# Mutating a minibinder against a Streptomyces DUF3263 domain-containing protein

The target is a DUF3263 domain-containing protein from Streptomyces.

Target sequence: MDALEPREQAILALERQGWEGPGAKERAIRERLGIAPVRYYQLLNALLDDPRALAHDPVTINRLRRVREARREER

Starting binder sequence: MKKLLKIKFEADEEELERLEEIAEIIVDLIEYRLDNGVNDEKKLENILKRLLGDEDDISDNEKEYLFDFIEKKVKEEFKKQ

Here is the predicted structure of the unmutated complex.
């Protein structure tokens, strides 16, 4: 089984956490991963379609896929 | 938006897709803030400036266009309140 890279695992770990608000999450993205929020979400969007990510954390991936589906229907 | 970006910036298809992706992510992040009770227009404007300022790969003209486009979308969301 191909393993998910450490940065990808850290992205999913951040998504598993509860955040007191969007400001706290943005600060954590910048401070813990050292990347800009737009880049973080570009990487997260790619992970949602990655079989390795689903195998690693199916609960988180399935939750985020439902969020993505809901936003696509808002269009 | 894709058609307007092509006319204004004479960008190729790959660049238009990249700009559109960046804009969609930023709109989602701003809407998330609105959904979580951030209703200060000045604060939302500052957040928008910060997110666009992170983008090293797009020009100042493209940032200005995206700022104006996203700001209009944010004002539309305030009117729904």
């Amino acid at each position: 089984m191909d393993a998910l890279e450490p940065r990808e695992q850290a992205i999913l770990a951040l998504e598993r956490q509860g955040w007191e608000g969007p400001g706290a999450k943005e600060r954590a993205i910048r401070e813990r991963l050292g990347i800009a929020p737009v880049r973080y979400y570009q990487l997260l969007n790619a992970l949602l379609d990655d079989p390795r990510a689903l195998a690693h954390d199916p609960v988180t991936i399935n939750r985020l896929r439902r969020v993505r589906e809901a936003r696509r229907e808002e269009r | 938006m894709k058609k307007l970006l092509k006319i204004k910036f004479e960008a190729d298809e790959e660049e238009l897709e990249r700009l559109e992706e960046i804009a969609e992510i930023i709109v989602d992040l701003i809407e998330y803030r609105l959904d979580n009770g951030v209703n200060d227009e000045k604060k939302l404007e500052n957040i928008l400036k910060r997110l666009l300022g992170d983008e090293d790969d797009i020009s100042d003209n493209e940032k200005e266009y995206l700022f104006d486009f996203i700001e209009k979308k944010v004002k539309e969301e305030f009117k729904k309140q």

Every structure here is computed, and every verdict on binding is a prediction drawn from the modelled interface, not a measurement.

Step 1. Mutant E55A; predicted target binding preserved relative to the starting design, our first reference. Binder Glu55, in a loop, rests against target Val38, whereas alanine only grazes Val38 and Gln42. The binder resettles: its Leu29 reaches target Pro37 and Val38, while its Glu21 lets go of target Gln42. These exchanges may offset one another, and the reference stays.

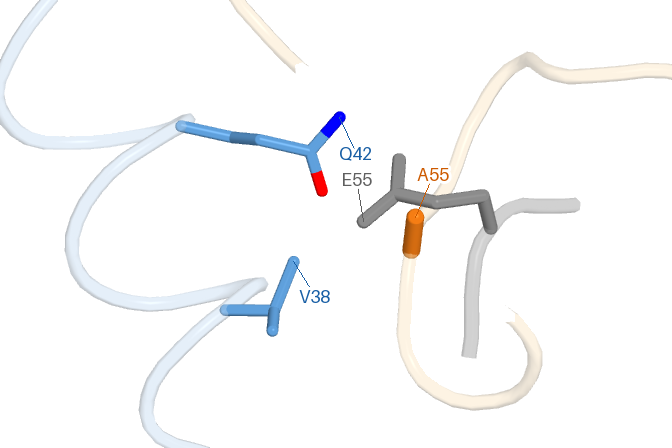
E55A near target Val38 and Gln42, with the old binder laid onto the new pose, the old side chain gray, the new one orange and target residues blue. These views use one predicted model apiece and draw its polar contacts as dashes; the text counts only contacts that most of the models share.

Step 2. The E21R/R50E variant, modelled with the target, is seemingly a far weaker binder. In the reference, binder Glu21 on helix 2 hydrogen-bonds to target Gln42, and binder Arg50 on helix 3 forms a salt bridge with target Glu26 while lying near target Arg30. The variant cannot be placed reliably. Glu50 could repel Glu26, but the two charge reversals cannot be judged separately.

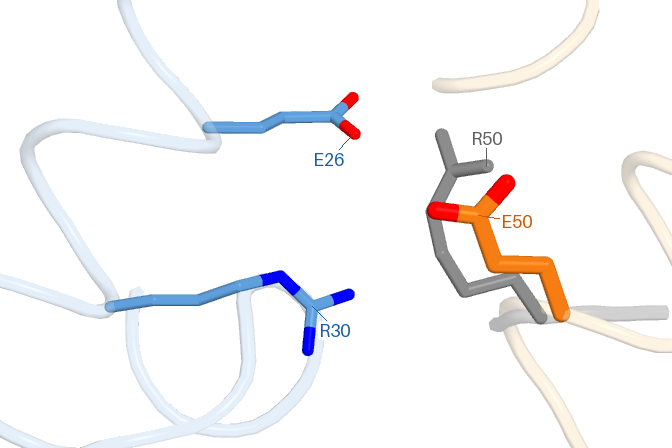
R50E with target Glu26 and Arg30.

Step 3. L29F/L51Y is expected to weaken binding severely. Binder Leu29 normally lies against target Tyr41, and binder Leu51 against target Pro37. With aromatic rings at both positions, no dependable binding arrangement emerges. The rings may be too bulky for spaces that suit leucine, though either mutation could be responsible.

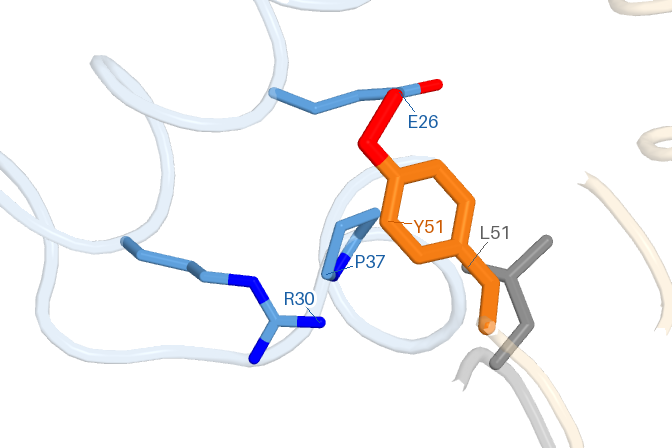
L51Y with target Glu26, Arg30 and Pro37.

Step 4. Mutant R18F; predicted target binding sharply diminished. Binder Arg18, on helix 2, has no consistent contact with the target, yet phenylalanine here leaves the binder's placement uncertain. The contacts do not explain this result.

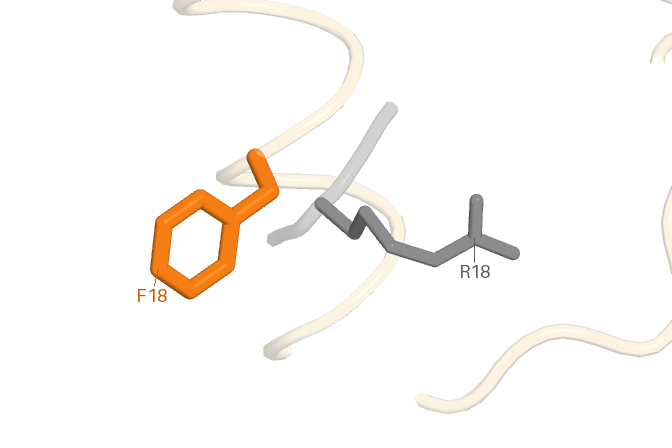
R18F, with the variant laid onto the earlier design's pose and no target residue close enough to be drawn.

Step 5. Modelled in the complex, D35E seems no different as a binder. Binder Asp35, on helix 2, makes no lasting target contact. The longer glutamate approaches the like-charged target Glu74, and binder Asp28 loses its salt bridge to target Arg71. Neither change looks helpful, but the interface appears to absorb both. Asp35 stays.

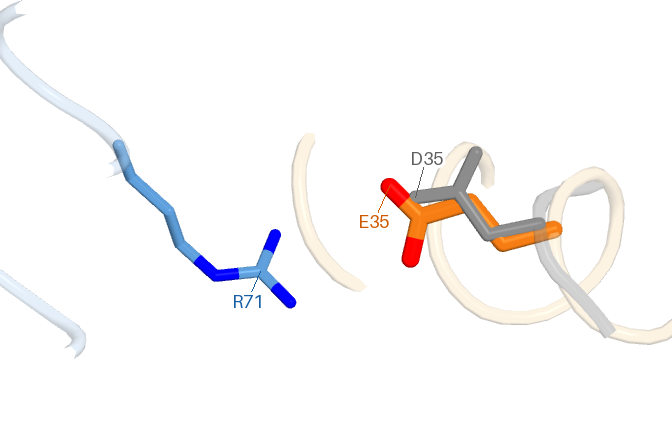
D35E with target Arg71.

Step 6. E55P is expected to weaken binding. Proline gives up the contact that binder Glu55 makes with target Val38. Binder Arg50 and Leu51 gain backbone hydrogen bonds to target Arg30 and Val38, respectively, but binder Glu21 leaves target Gln42 and binder Arg33 leaves target Pro22. Since alanine is tolerated here, the likelier problem is the constraint proline puts on the loop's backbone.

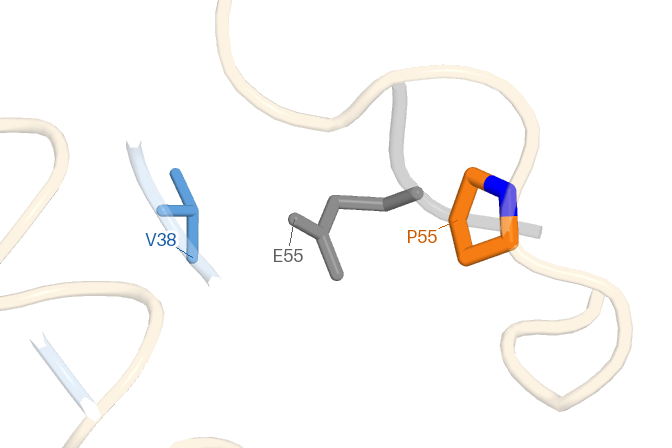
E55P with target Val38.

Step 7. Mutant L29K; predicted target binding greatly diminished. Like the leucine it replaces, binder Lys29 lies against target Tyr41. The backbone hydrogen bonds of step 6 reappear, while binder Asn36 loses target Pro22 and binder Arg50 no longer leans on target Arg30. Lysine probably brings a charge into a nonpolar patch, where shedding water is costly. A contact can persist even when its chemistry suits the site poorly.

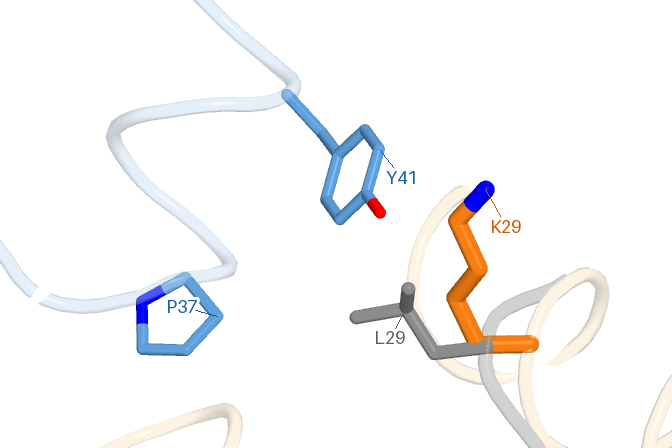
L29K with target Pro37 and Tyr41.

Step 8. The modelled I25L variant appears to be a much weaker binder. Binder Ile25, on helix 2, nestles among target Val38, Tyr41 and Gln42, but the leucine variant finds no trustworthy position on the target. The two side chains match in size and differ in where they branch, which suggests that this site reads shape as well as hydrophobicity.

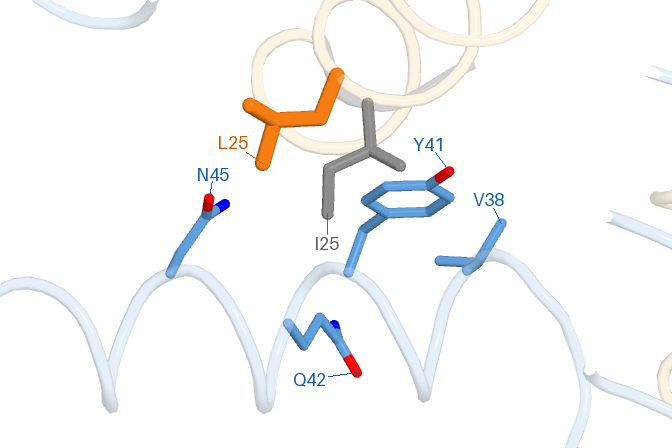
I25L near target Val38, Tyr41, Gln42 and Asn45, with the variant laid onto the earlier design's pose.

Step 9. I25L/E31A is expected to reduce binding drastically. The binder sits differently, with its Leu25 touching only target Tyr41, and Ala31 cannot make the salt bridge from binder Glu31 to target Arg71. Binder Ile22 picks up target Gln42 as binder Glu21 loses it. I25L alone is already damaging and could account for the result, so the effect of E31A remains unknown.

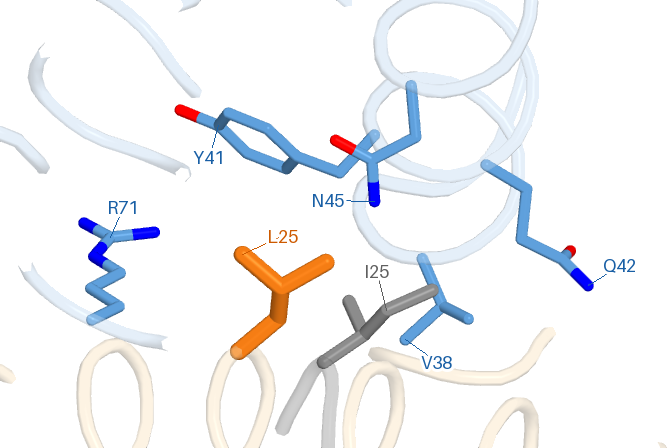
I25L with target Val38, Tyr41, Gln42, Asn45 and Arg71.

Step 10. Mutant D54E; predicted target binding maintained. On helix 3, binder Glu54 keeps both the salt bridge to target Arg30 and the contact with target Ala36 that aspartate makes. Binder Glu21 switches its hydrogen bond from target Gln42 to Asn45, and binder Arg50 loses its bridge to target Glu26. Either acid seems able to reach Arg30, and the reference keeps Asp54.

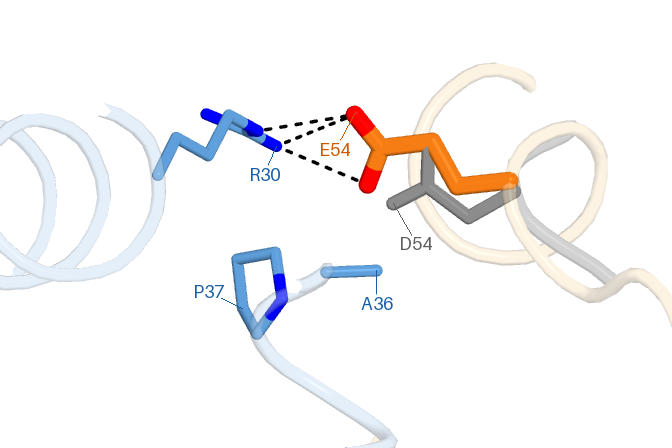
D54E with target Arg30, Ala36 and Pro37.

Step 11. The E31V/R33H variant seems, in the model, to bind about as well as the reference. Binder Val31 drops the salt bridge to target Arg71. Binder His33, also on helix 2, still touches target Pro22 but lacks arginine's bridge to target Glu26. Neither charge pair appears indispensable, perhaps because surrounding water weakens such interactions. Neither mutation is kept.

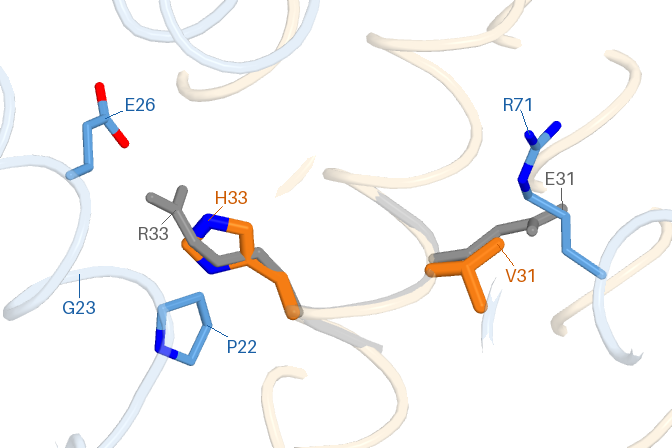
E31V/R33H with target Pro22, Gly23, Glu26 and Arg71.

Step 12. R33H alone is expected to leave binding as is. Again, binder His33 keeps target Pro22 and gives up the bridge to target Glu26. Binder Glu24 gains a salt bridge to target Arg72, while binder Ile22 and Ile25 slip off target Val38. A ring against Pro22 seems an adequate substitute for arginine, but offers no advantage here, so Arg33 remains.

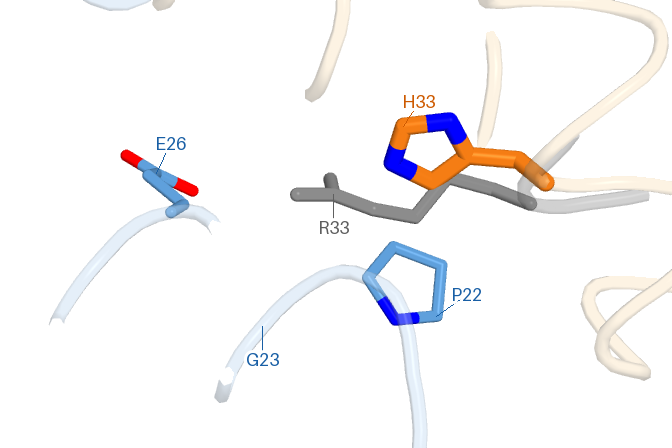
R33H with target Pro22, Gly23 and Glu26.

Step 13. Mutant E31S; predicted target binding diminished. Binder Ser31 makes no lasting target contact, so the bridge to target Arg71 disappears, and binder Asn36 also loses target Pro22. The missing bridge is unlikely to be the whole story, since step 11 removes it without penalty. Valine's nonpolar bulk, or the accompanying His33, may compensate there in a way that serine alone does not.

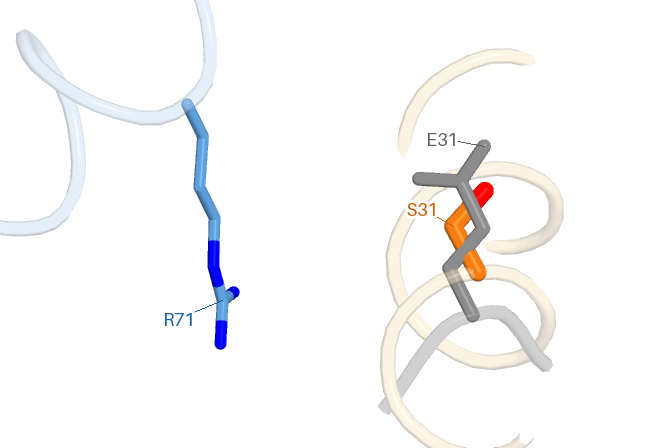
E31S with target Arg71.

Step 14. Modelled against the target, D54E/S59F is seemingly neither stronger nor weaker. Binder Glu54 again holds target Arg30 and Ala36, with much the same rearrangements as in step 10. Binder position 59, in a loop, stays clear of the target as either serine or phenylalanine, so the added ring has nothing there to grip. The starting design remains the reference.

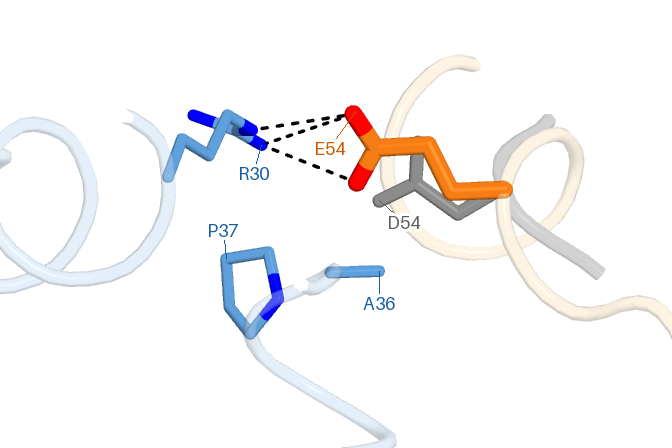
D54E with target Arg30, Ala36 and Pro37.

Step 15. Y32D/R33Y is expected to improve binding. Binder Asp32 keeps tyrosine's contact with target Pro22 and adds a salt bridge to target Arg71. Binder Tyr33 also lies against Pro22, and hydrogen-bonds to target Glu26 in place of arginine's salt bridge. Elsewhere, binder Val27 meets target Arg75, binder Glu21 moves from target Gln42 to Asn45, and binder Ile25 and Ile26 release target Val38. The pair plausibly puts an acid near the target's arginines while keeping a ring against its proline, though this step cannot divide the credit. Both mutations enter the new reference.

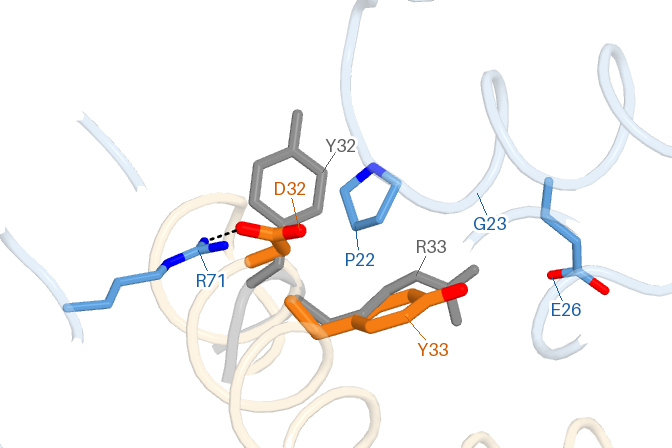
Y32D/R33Y with target Pro22, Gly23, Glu26 and Arg71.

Step 16. Mutant N36S; predicted target binding enhanced. In the reference, binder Asn36 on helix 2 touches target Gly21 and Pro22, whereas serine touches only Pro22. No new contact explains the gain. The smaller side chain may simply fit more easily where the target's loop enters a helix. N36S is carried forward, making the triple mutant the reference.

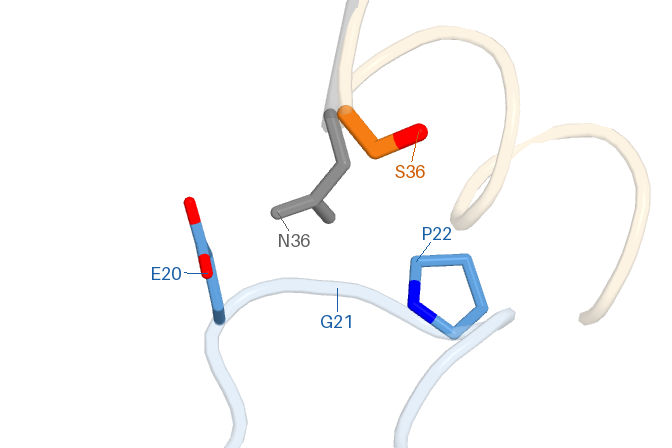
N36S with target Glu20, Gly21 and Pro22.

Step 17. The V27Q variant, modelled in complex, appears to bind much like the reference. Binder Gln27, on helix 2, lies against target Arg75 just as valine does. Binder Glu24 gains a salt bridge to target Arg72, and binder Glu31 settles against target Arg71, without a net benefit. This position seems to accept polar and nonpolar side chains alike, and Val27 stays.

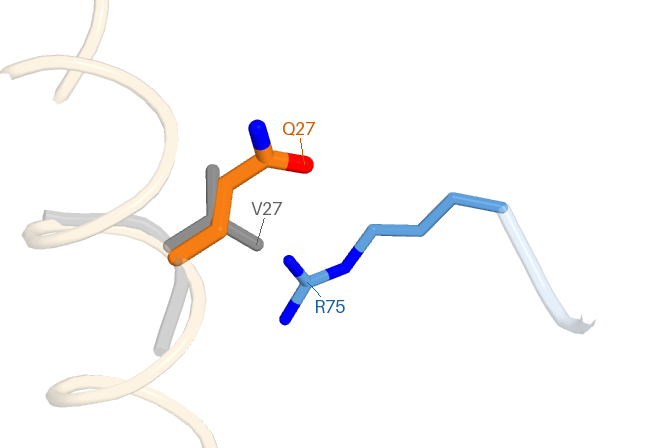
V27Q with target Arg75.

Step 18. Y33R is expected to weaken binding. The restored binder Arg33 touches target Pro22 and trades tyrosine's hydrogen bond to target Glu26 for a salt bridge. Binder Ile25 and Ile26 regain target Val38, but binder Glu21, Glu31 and Leu51 lose their links to target Asn45, Arg71 and Glu26, respectively. This reversion shows that Tyr33 contributes when Asp32 and Ser36 are present. Histidine brings no gain in the earlier background, so the benefit may lie in tyrosine's combination of ring and hydroxyl reach. Tyr33 is retained.

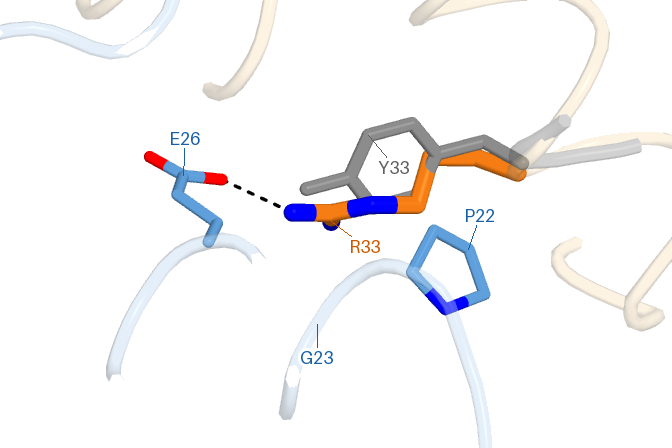
Y33R with target Pro22, Gly23 and Glu26.

The best design overall is Y32D/R33Y/N36S, from step 16. It is predicted to bind far better than the starting design, and its interface is modelled with confidence.

Final binder sequence: MKKLLKIKFEADEEELERLEEIAEIIVDLIEDYLDSGVNDEKKLENILKRLLGDEDDISDNEKEYLFDFIEKKVKEEFKKQ

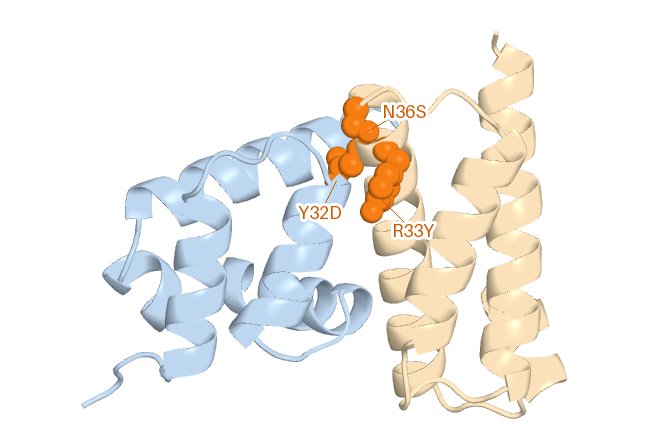
The whole final complex, with the target pale blue, the binder pale orange and the side chains that differ from the start shown as orange spheres.

For this target, the predictions favor a closely fitted nonpolar center on binder helix 2: isoleucine at 25 against target Tyr41 and Gln42, and leucine at 29 against Tyr41. Binder Ile22 and Leu51 extend that surface over target Val38 and Pro37. Around target Pro22, they favor tyrosine at binder position 33, which also hydrogen-bonds to target Glu26, and a small serine at 36.

The favored design meets the target's arginines with acids. Binder Asp28, Glu31 and Asp32 pair with target Arg71, and Asp28 and Glu31 also reach Arg75, although the separate value of Asp32 is untested. Either aspartate or glutamate at binder position 54 serves target Arg30. Binder Arg50 pairs with target Glu26, binder Glu21 hydrogen-bonds to target Asn45, and binder Glu55 caps the target backbone at Val38 and Arg39. Binder positions 27, 35 and 59 tolerate the substitutions tried.

The predictions argue against leucine at binder position 25, lysine at 29, serine at 31, proline at 55 and phenylalanine at 18, and against returning to arginine at 33. They also disfavor aromatic rings at 29 and 51 together, and the paired charge reversals at 21 and 50. Throughout, they favor side chains whose shape and chemistry suit the site over the mere addition of contacts.